User: The target is a DUF4269 domain-containing protein from Pseudomonadota.

Target sequence: MKIAKTPYKDVISQLKILDNFKPFEIQIIGTPPLEINIESSDIDFICHYTEAQLNDLKKCLRKYKNLDQWALKLCSKKPKVYICTFSYLNWDVEIYCSTQPISEQYGYRHFQVEKRLLKLANTHFKQHILMLKQKGLKTEPAFAIALSLNGNPYIAMSDLFFASDQELLTLLKNSNFLN

Starting minibinder: GRSFDEFFEEMERQADEEDSRFDQMAGIIQVMLTNLYNIYIKLQRELNKLGDGGDGEEKERLRRALRELEELIEILQELARILDREERRARRRR

Predicted structure:
């Protein structure tokens, strides 16, 4: 028997993410707010912190230490990135914390261009993305395949963030995802 | 035990090393799948352009290449699913 997962918005509210991280820029990203999540999808946040805030950041992340599978790791030193993960109400949660401003982070740029594309495209586009994700592709690879983008899909999608809406419409038209 | 800072430094080193290897493997597979799908789509378009009147030998070469690509894509898709499942299991055991 499958039990429906708690809606991701309720999980965020119960964790008090927005309240606990008020001193920081923090933003939800990923597939649940885009409505292209699958059963295995996570709840993802990006966060900006300054070096002066590092100790306060670690204290905020440690508030969740007693939750299942809690871990904190240094992922990169330039920029300095800490990733915190844990499980809550059958969701895996990730908080990606970087000294880069939000607008420069790959997660922000991927999220924003994906949101724009989903808004501009017809409903077949979303269905195609979900089909590719069910076959084992991650989100940016799925978008890149649907739009016939060459090269590394993570780089291609971050570069596409800088495209105008007209350029995005052209890609969607050429790939048959406009009405 | 260790001081708070020493504990976090040790945990950071261990997690960083493990994630780097898993991230590299998963990332490589995702890039390979992306490129193979793009090649497959291009070859299918070339086959479609030949239509009924196209060169029979070229059509057969394209059909053979498409079949081989489908097989490779299916193998890599299964590997991608296995890597995702094993990564999630490893996170849950930490």
């Amino acid at each position: 028997m499958k039990i429906a997962k708690t809606p991701y918005k309720d999980v965020i509210s119960q964790l008090k993410i927005l309240d606990n991280f008020k001193p920081f820029e923090i933003q939800i990203i990923g597939t649940p707010p885009l409505e292209i999540n699958i059963e295995s999808s996570d709840i993802d946040f990006i966060c900006h912190y300054t070096e002066a805030q590092l100790n306060d950041l670690k204290k905020c992340l440690r508030k969740y230490k007693n939750l299942d599978q809690w871990a904190l790791k240094l992922c990169s030193k330039k920029p300095k990135v800490y990733i915190c993960t844990f499980s809550y109400l059958n969701w895996d949660v990730e908080i990606y914390c970087s000294t880069q401003p939000i607008s420069e982070q790959y997660g922000y740029r991927h999220f924003q261009v994906e949101k724009r594309l989903l808004k501009l495209a017809n409903t077949h586009f979303k269905q195609h993305i979900l089909m590719l994700k069910q076959k084992g592709l991650k989100t940016e690879p799925a978008f890149a395949i649907a739009l016939s983008l060459n090269g590394n899909p993570y780089i291609a999608m971050s570069d596409l963030f800088f495209a105008s809406d007209q350029e995005l419409l052209t890609l969607l038209k050429n790939s048959n995802f406009l009405n | 035990g260790r001081s708070f800072d020493e504990f976090f430094e040790e945990m950071e080193r261990q997690a960083d090393e493990e994630d780097s290897r898993f991230d590299q493997m998963a990332g490589i597979i995702q890039v390979m799948l992306t490129n193979l799908y793009n090649i497959y789509i291009k070859l299918q378009r070339e086959l479609n352009k030949l239509g009924d009147g196209g060169d029979g030998e070229e059509k057969e070469r394209l059909r053979r290449a498409l079949r081989e690509l489908e097989e490779l894509i299916e193998i890599l898709q299964e590997l991608a699913r296995i890597l995702d499942r094993e990564e999630r299991r490893a996170r849950r055991r930490r």

All structures and binding effects here are computed, not measured.

What do p.Asp16Ser, p.Arg88Ala and p.Arg93Lys together do to affinity? Binder Asp16 grazes target Leu74 and Cys75, Arg88 engages target Ser40, Asp42 and Asp92, and Arg93 has no lasting contact.

Model: They reduce predicted affinity, so the starting design remains the running best. Ser16 hydrogen-bonds to the target's Leu74 backbone, but Ala88 and Lys93 hold nothing. Losing Arg88's salt bridges to both aspartates is a plausible cause, though it isn't isolated.

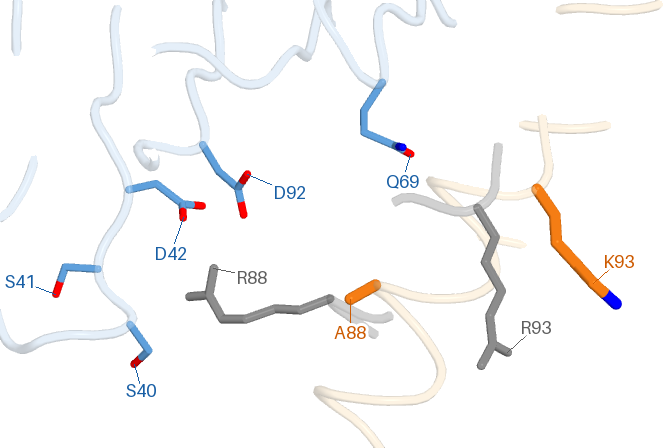
The sites of p.Arg88Ala and p.Arg93Lys with target Ser40, Asp42 and Asp92, showing old side chains in gray, new ones in orange and target residues in blue. Each close-up shows one of several predicted models, with close polar atoms joined by dashes; the text goes by what most predictions agree on, which may be fewer bonds.

User: Could p.Gly27Phe cost the binder some grip? Gly27, in its first helix, makes no stable contact.

Model: No, the modelled grip tightens, and this becomes the running best. Phe27 packs against target Asn152 and Tyr154, probably covering surface that glycine left bare. Binder Asn35 and Asn38 also gain hydrogen bonds to the target's Gly151 backbone and Asn150, respectively.

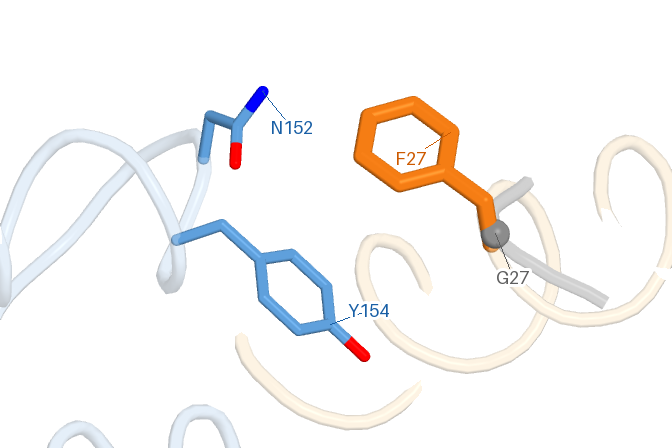
The p.Gly27Phe site with target Asn152 and Tyr154.

User: What happens to binding with p.Val31Trp? Binder Val31 rests on target Pro153.

Model: Predicted binding deteriorates sharply, and the mutation is dropped. The binder cannot be placed reliably, so there are no contacts to interpret. The bulky indole may not fit this version of the interface.

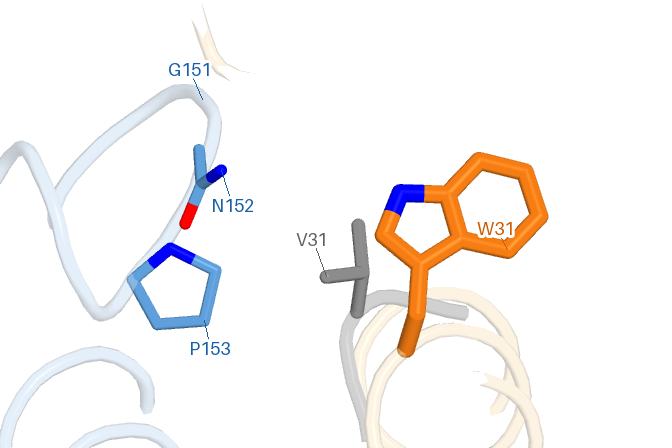
The p.Val31Trp site with target Gly151, Asn152 and Pro153.

User: Is the binder improved by p.Tyr37Met? Its Tyr37 lies against target Leu132, Leu137 and Ile145.

Model: It appears not; computed binding is much worse, so tyrosine stays. Met37 keeps Leu137 and Ile145 but misses Leu132, and the hydrogen bonds just gained by binder Asn35 and Asn38 vanish. A flexible chain probably covers this hydrophobic patch less well than tyrosine does.

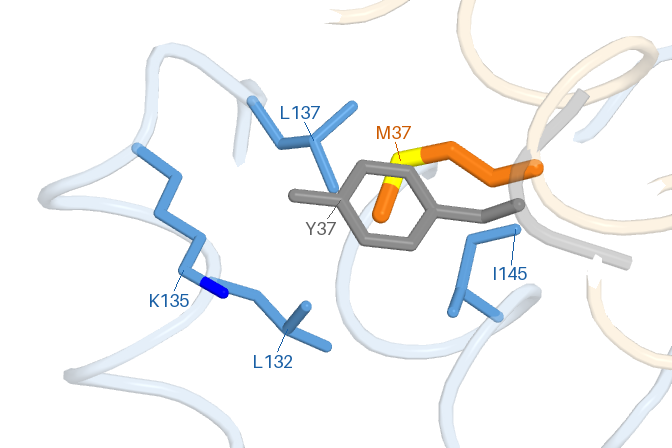
The p.Tyr37Met site with target Leu132, Leu137 and Ile145.

User: Is the variant with p.Thr34Val, p.Gly54Ala and p.Gln77Leu a poorer binder than the running best? Binder Thr34 touches target Ile145 and Pro153, Gly54 sits in a loop without contacts, and Gln77, in the second helix, leans on target Lys135.

Model: No, it is predicted to bind better, and all three carry forward. Val34 adds target Pro141, Leu77 adds target Leu137, and Ala54 touches nothing. Binder Val31 eases off target Pro153, and Asn35 loses its hydrogen bond. Nonpolar side chains likely suit this greasy surface, but the credit cannot be divided.

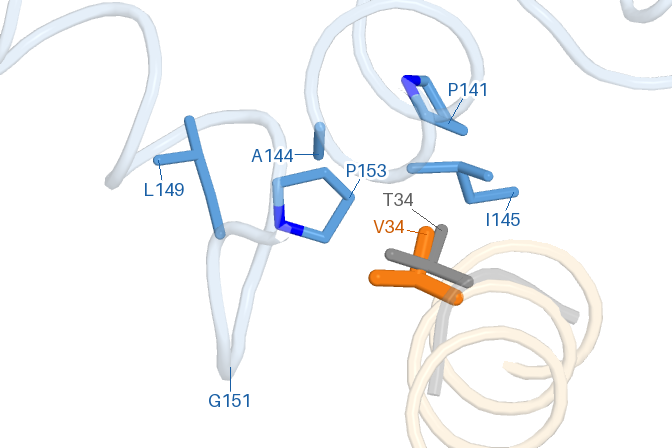
The p.Thr34Val site with target Pro141, Ile145 and Pro153.

User: What do p.Asp19Gly, p.Leu33Ala and p.Tyr37Gln do to affinity? Binder Asp19 pairs with target Lys73, Leu33 meets target Leu137, and Tyr37 covers the hydrophobic patch.

Model: They greatly reduce modelled affinity and are discarded. The binder shifts, the salt bridge goes, Ala33 only skims Leu137, and Gln37 keeps just target Ile145. Thinner hydrophobic packing may be responsible, and glycine could also destabilize the helix.

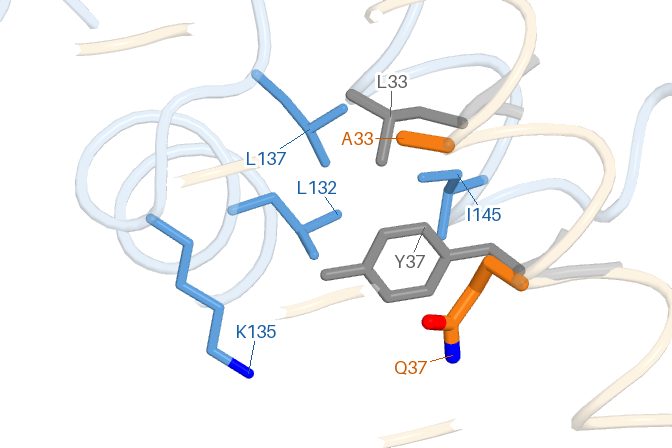
The p.Tyr37Gln and p.Leu33Ala sites with target Leu132, Leu137 and Ile145.

User: Could p.Asp19Gln, p.Gln30Glu and p.Arg88Trp cost some grip? Binder Asp19 and Arg88 form salt bridges with target Lys73 and Asp42, while Gln30 hydrogen-bonds to the target backbone at Gly136 and Lys138.

Model: Yes, the predicted grip loosens greatly, and none is kept. The binder moves and both salt bridges disappear. Trp88 lies on target Gln69 and Asp92, and Glu30 trades its backbone bonds for one to target Tyr154. Glutamate lacks glutamine's hydrogen-bond donor, which may contribute.

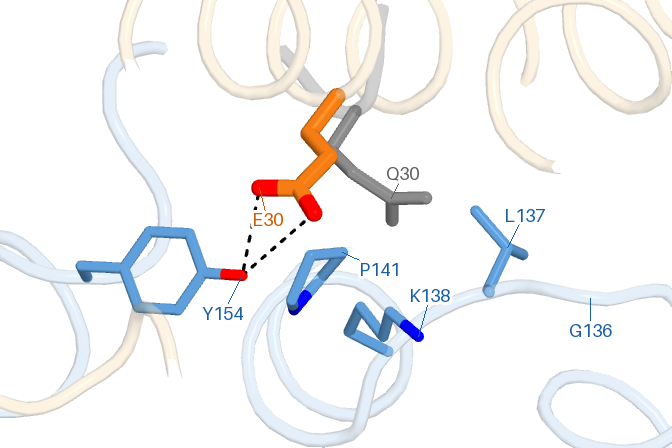
The p.Gln30Glu site with target Gly136, Lys138 and Tyr154.

User: What happens when the current running best carries p.Val31Trp? Its Val31 now only brushes target Gly151 and Pro153.

Model: Predicted binding stays about level, so valine remains. Trp31 packs along target Gly151, Asn152 and Pro153 and bonds to the Gly151 backbone, perhaps offset by binder Asn38 losing target Asn150. The same mutation fared far worse before Val34, Ala54 and Leu77 arrived, so its effect seems to depend on context.

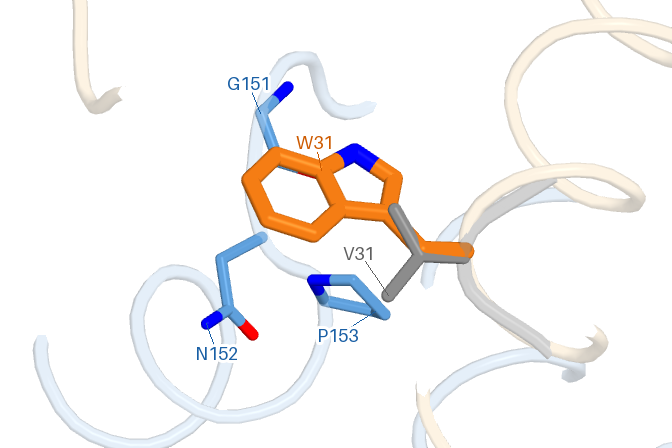
The p.Val31Trp site with target Gly151, Asn152 and Pro153.

User: Is the binder improved by p.Tyr37Ser, p.Arg88Glu and p.Arg94Ile? Its Tyr37 covers the hydrophobic patch, Arg88 holds target Ser40 and Asp42, and Arg94 sits near the like-charged target Lys73.

Model: It appears not; computed binding worsens, and the set is dropped. Ser37 reaches only target Ile145, while Glu88 and Ile94 have no stable partners. Lost packing and an acid facing an acidic region probably outweigh any repulsion relieved at position 94.

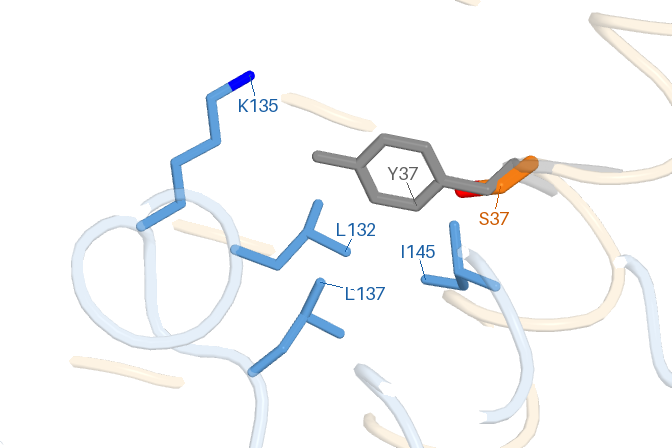
The p.Tyr37Ser site with target Leu132, Leu137 and Ile145.

User: Is the p.Asp16Glu variant a poorer binder than the running best? Binder Asp16 just grazes target Lys73 and Leu74.

Model: No, it is predicted to be about equivalent, and is not adopted. Glu16 makes no lasting contact, suggesting this peripheral position contributes little.

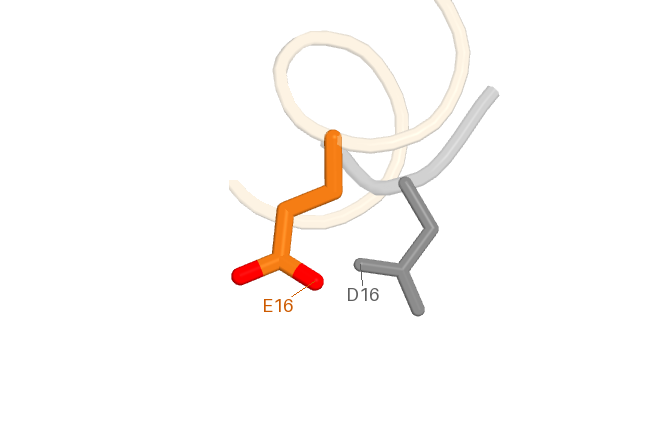
The p.Asp16Glu site, with the old binder overlaid on the new pose and no target residue near enough to draw.

User: What do p.Phe27Tyr, p.Leu77His and p.Arg91Lys do to affinity? Binder Phe27 packs against target Asn152 and Tyr154, Leu77 against target Lys135 and Leu137, and Arg91 pairs with target Asp42.

Model: They reduce predicted affinity and are set aside. Tyr27 hydrogen-bonds to Asn152 and His77 to the Lys135 backbone, but Lys91 loses Asp42. The binder shifts, its Glu87 pairs with target Lys138, and its Tyr37 leaves target Leu132 and Leu137. The new polar contacts apparently fail to repay those losses.

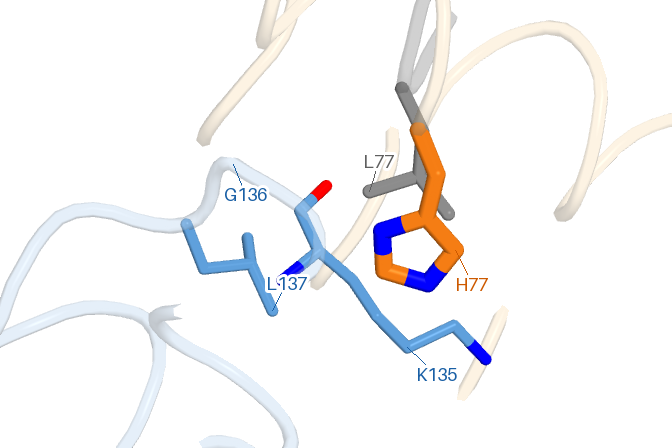
The p.Leu77His site with target Lys135, Gly136 and Leu137.

User: Could p.Asp5Arg, p.Lys49Ala and p.Arg88Lys cost some grip? Of these binder residues, only Arg88 steadily touches the target, at Ser40 and Asp42.

Model: No, the modelled grip stays much as before, as does the running best. Arg5 and Ala49 make no contacts, while Lys88 preserves the Ser40 backbone bond and Asp42 salt bridge. Alanine, tryptophan and glutamate did not, so a long, positive side chain seems to be what counts.

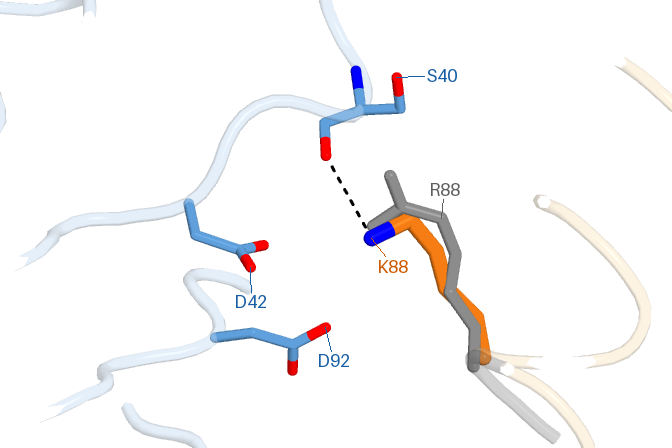
The p.Arg88Lys site with target Ser40, Asp42 and Asp92.

User: What happens with p.Gln30Phe, p.Val34Ala and p.Arg91Ala? Binder Gln30 bonds to the target backbone, Val34 nestles among target Pro141, Ile145 and Pro153, and Arg91 pairs with target Asp42.

Model: Computed binding deteriorates severely, and none carries forward. No trustworthy arrangement emerges, so contacts cannot explain it. Chemically, these mutations remove hydrogen-bonding ability, hydrophobic bulk and a charge at once, and any could matter.

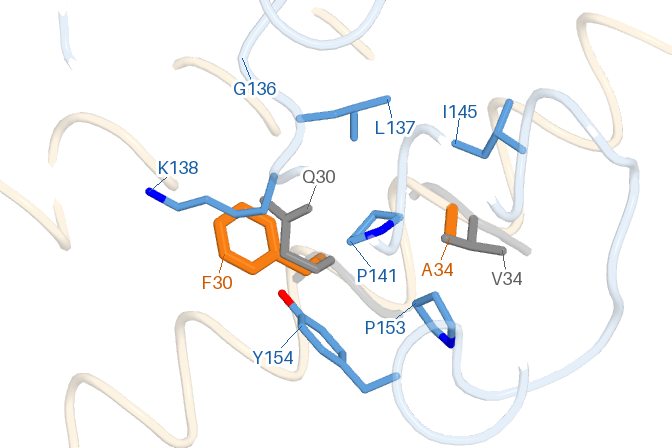
The p.Gln30Phe and p.Val34Ala sites with target Gly136, Lys138, Pro141, Ile145 and Pro153.

User: Is the binder improved by p.Asn38Val? Its Asn38 hydrogen-bonds to target Asn150 and the Leu149 backbone.

Model: It appears not; predicted binding hardly changes, and asparagine stays. Val38 packs against target Ser148, and binder Asn35 regains its bond to the target's Gly151 backbone. These may compensate, or Asn38's bonds may be worth little.

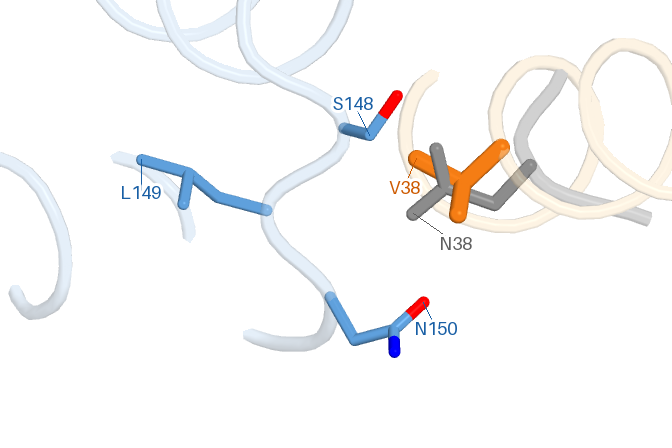
The p.Asn38Val site with target Ser148, Leu149 and Asn150.

User: Is the variant with p.Val34Asn, p.Tyr37Phe and p.Arg81His a poorer binder than the running best? Binder Val34 and Tyr37 flank target Ile145, and Arg81 bonds to the target's Lys135 backbone.

Model: Yes, it is predicted to be far poorer and is discarded. Asn34 bonds to the target's Gly151 backbone but loses Pro141, Phe37 misses target Leu132, and His81 hardly reaches Lys135. A polar amide on nonpolar surface may be costly, though the effects cannot be separated.

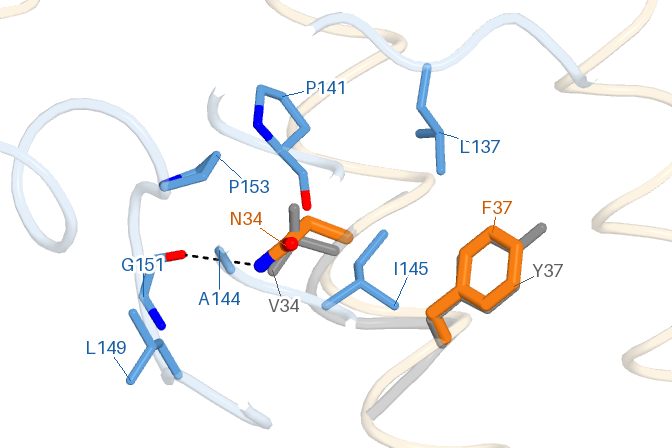
The p.Val34Asn and p.Tyr37Phe sites with target Leu137, Pro141, Ile145 and Gly151.

User: What does p.Gln30Tyr do to affinity? Besides bonding to the Gly136 and Lys138 backbone, binder Gln30 packs against target Leu137, Lys138 and Pro141.

Model: It sharply reduces predicted affinity and is not kept. Tyr30 retains that packing but loses the backbone bonds, while binder Tyr37 slips off target Leu137 and Arg81 stops packing on target Lys135. This lone mutation suggests the amide's bonds matter, consistent with the glutamate and phenylalanine variants.

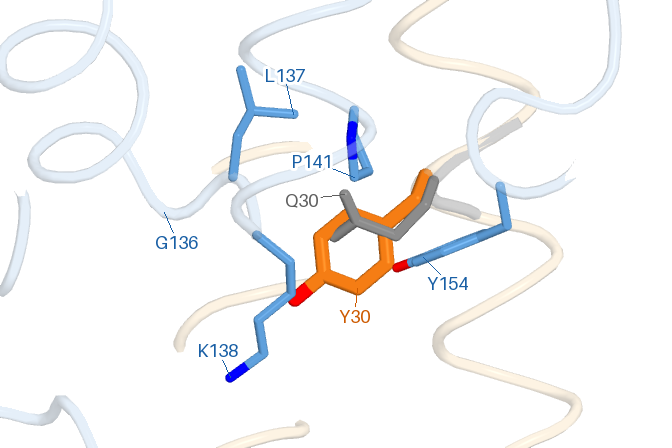
The p.Gln30Tyr site with target Gly136, Leu137, Lys138 and Pro141.

User: Which design is best overall, and what does this target want?

Model: The best carries p.Gly27Phe, p.Thr34Val, p.Gly54Ala and p.Gln77Leu. It is predicted to bind far better than the start, with a confidently modelled interface.

Its sequence: GRSFDEFFEEMERQADEEDSRFDQMAFIIQVMLVNLYNIYIKLQRELNKLGDGADGEEKERLRRALRELEELIEILLELARILDREERRARRRR

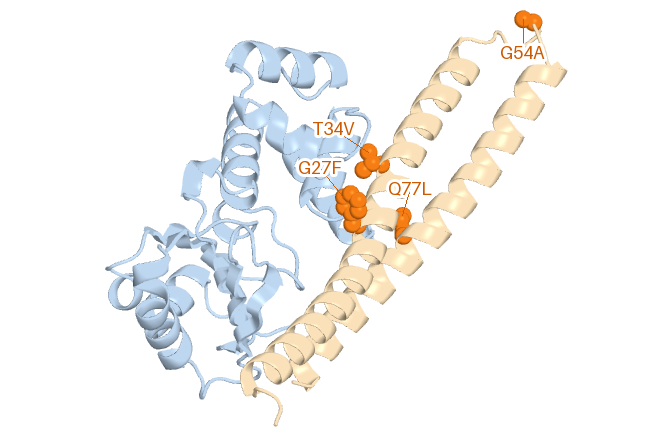
The final complex, with the target pale blue, the binder pale orange and side chains that differ from the start as orange spheres.

The predictions favor glutamine at binder position 30, bonded to the target's Gly136 and Lys138 backbone, and tyrosine at 37, spanning target Leu132, Leu137 and Ile145. Phenylalanine at 27 helps, lying against target Asn152 and Tyr154. On evidence from combined mutations, they also favor nonpolar side chains at binder 33, 34 and 77, arginine at 81 reaching target Lys135, and, facing target Asp42, arginine or lysine at 88 and arginine at 91.

Binder positions 16 and 38 tolerate the single swaps tried, while bulk at 31 is risky. The predictions argue against putting an aromatic ring at 30, shrinking Tyr37, removing the positive charge at 88, or trading hydrophobic packing for extra hydrogen bonds.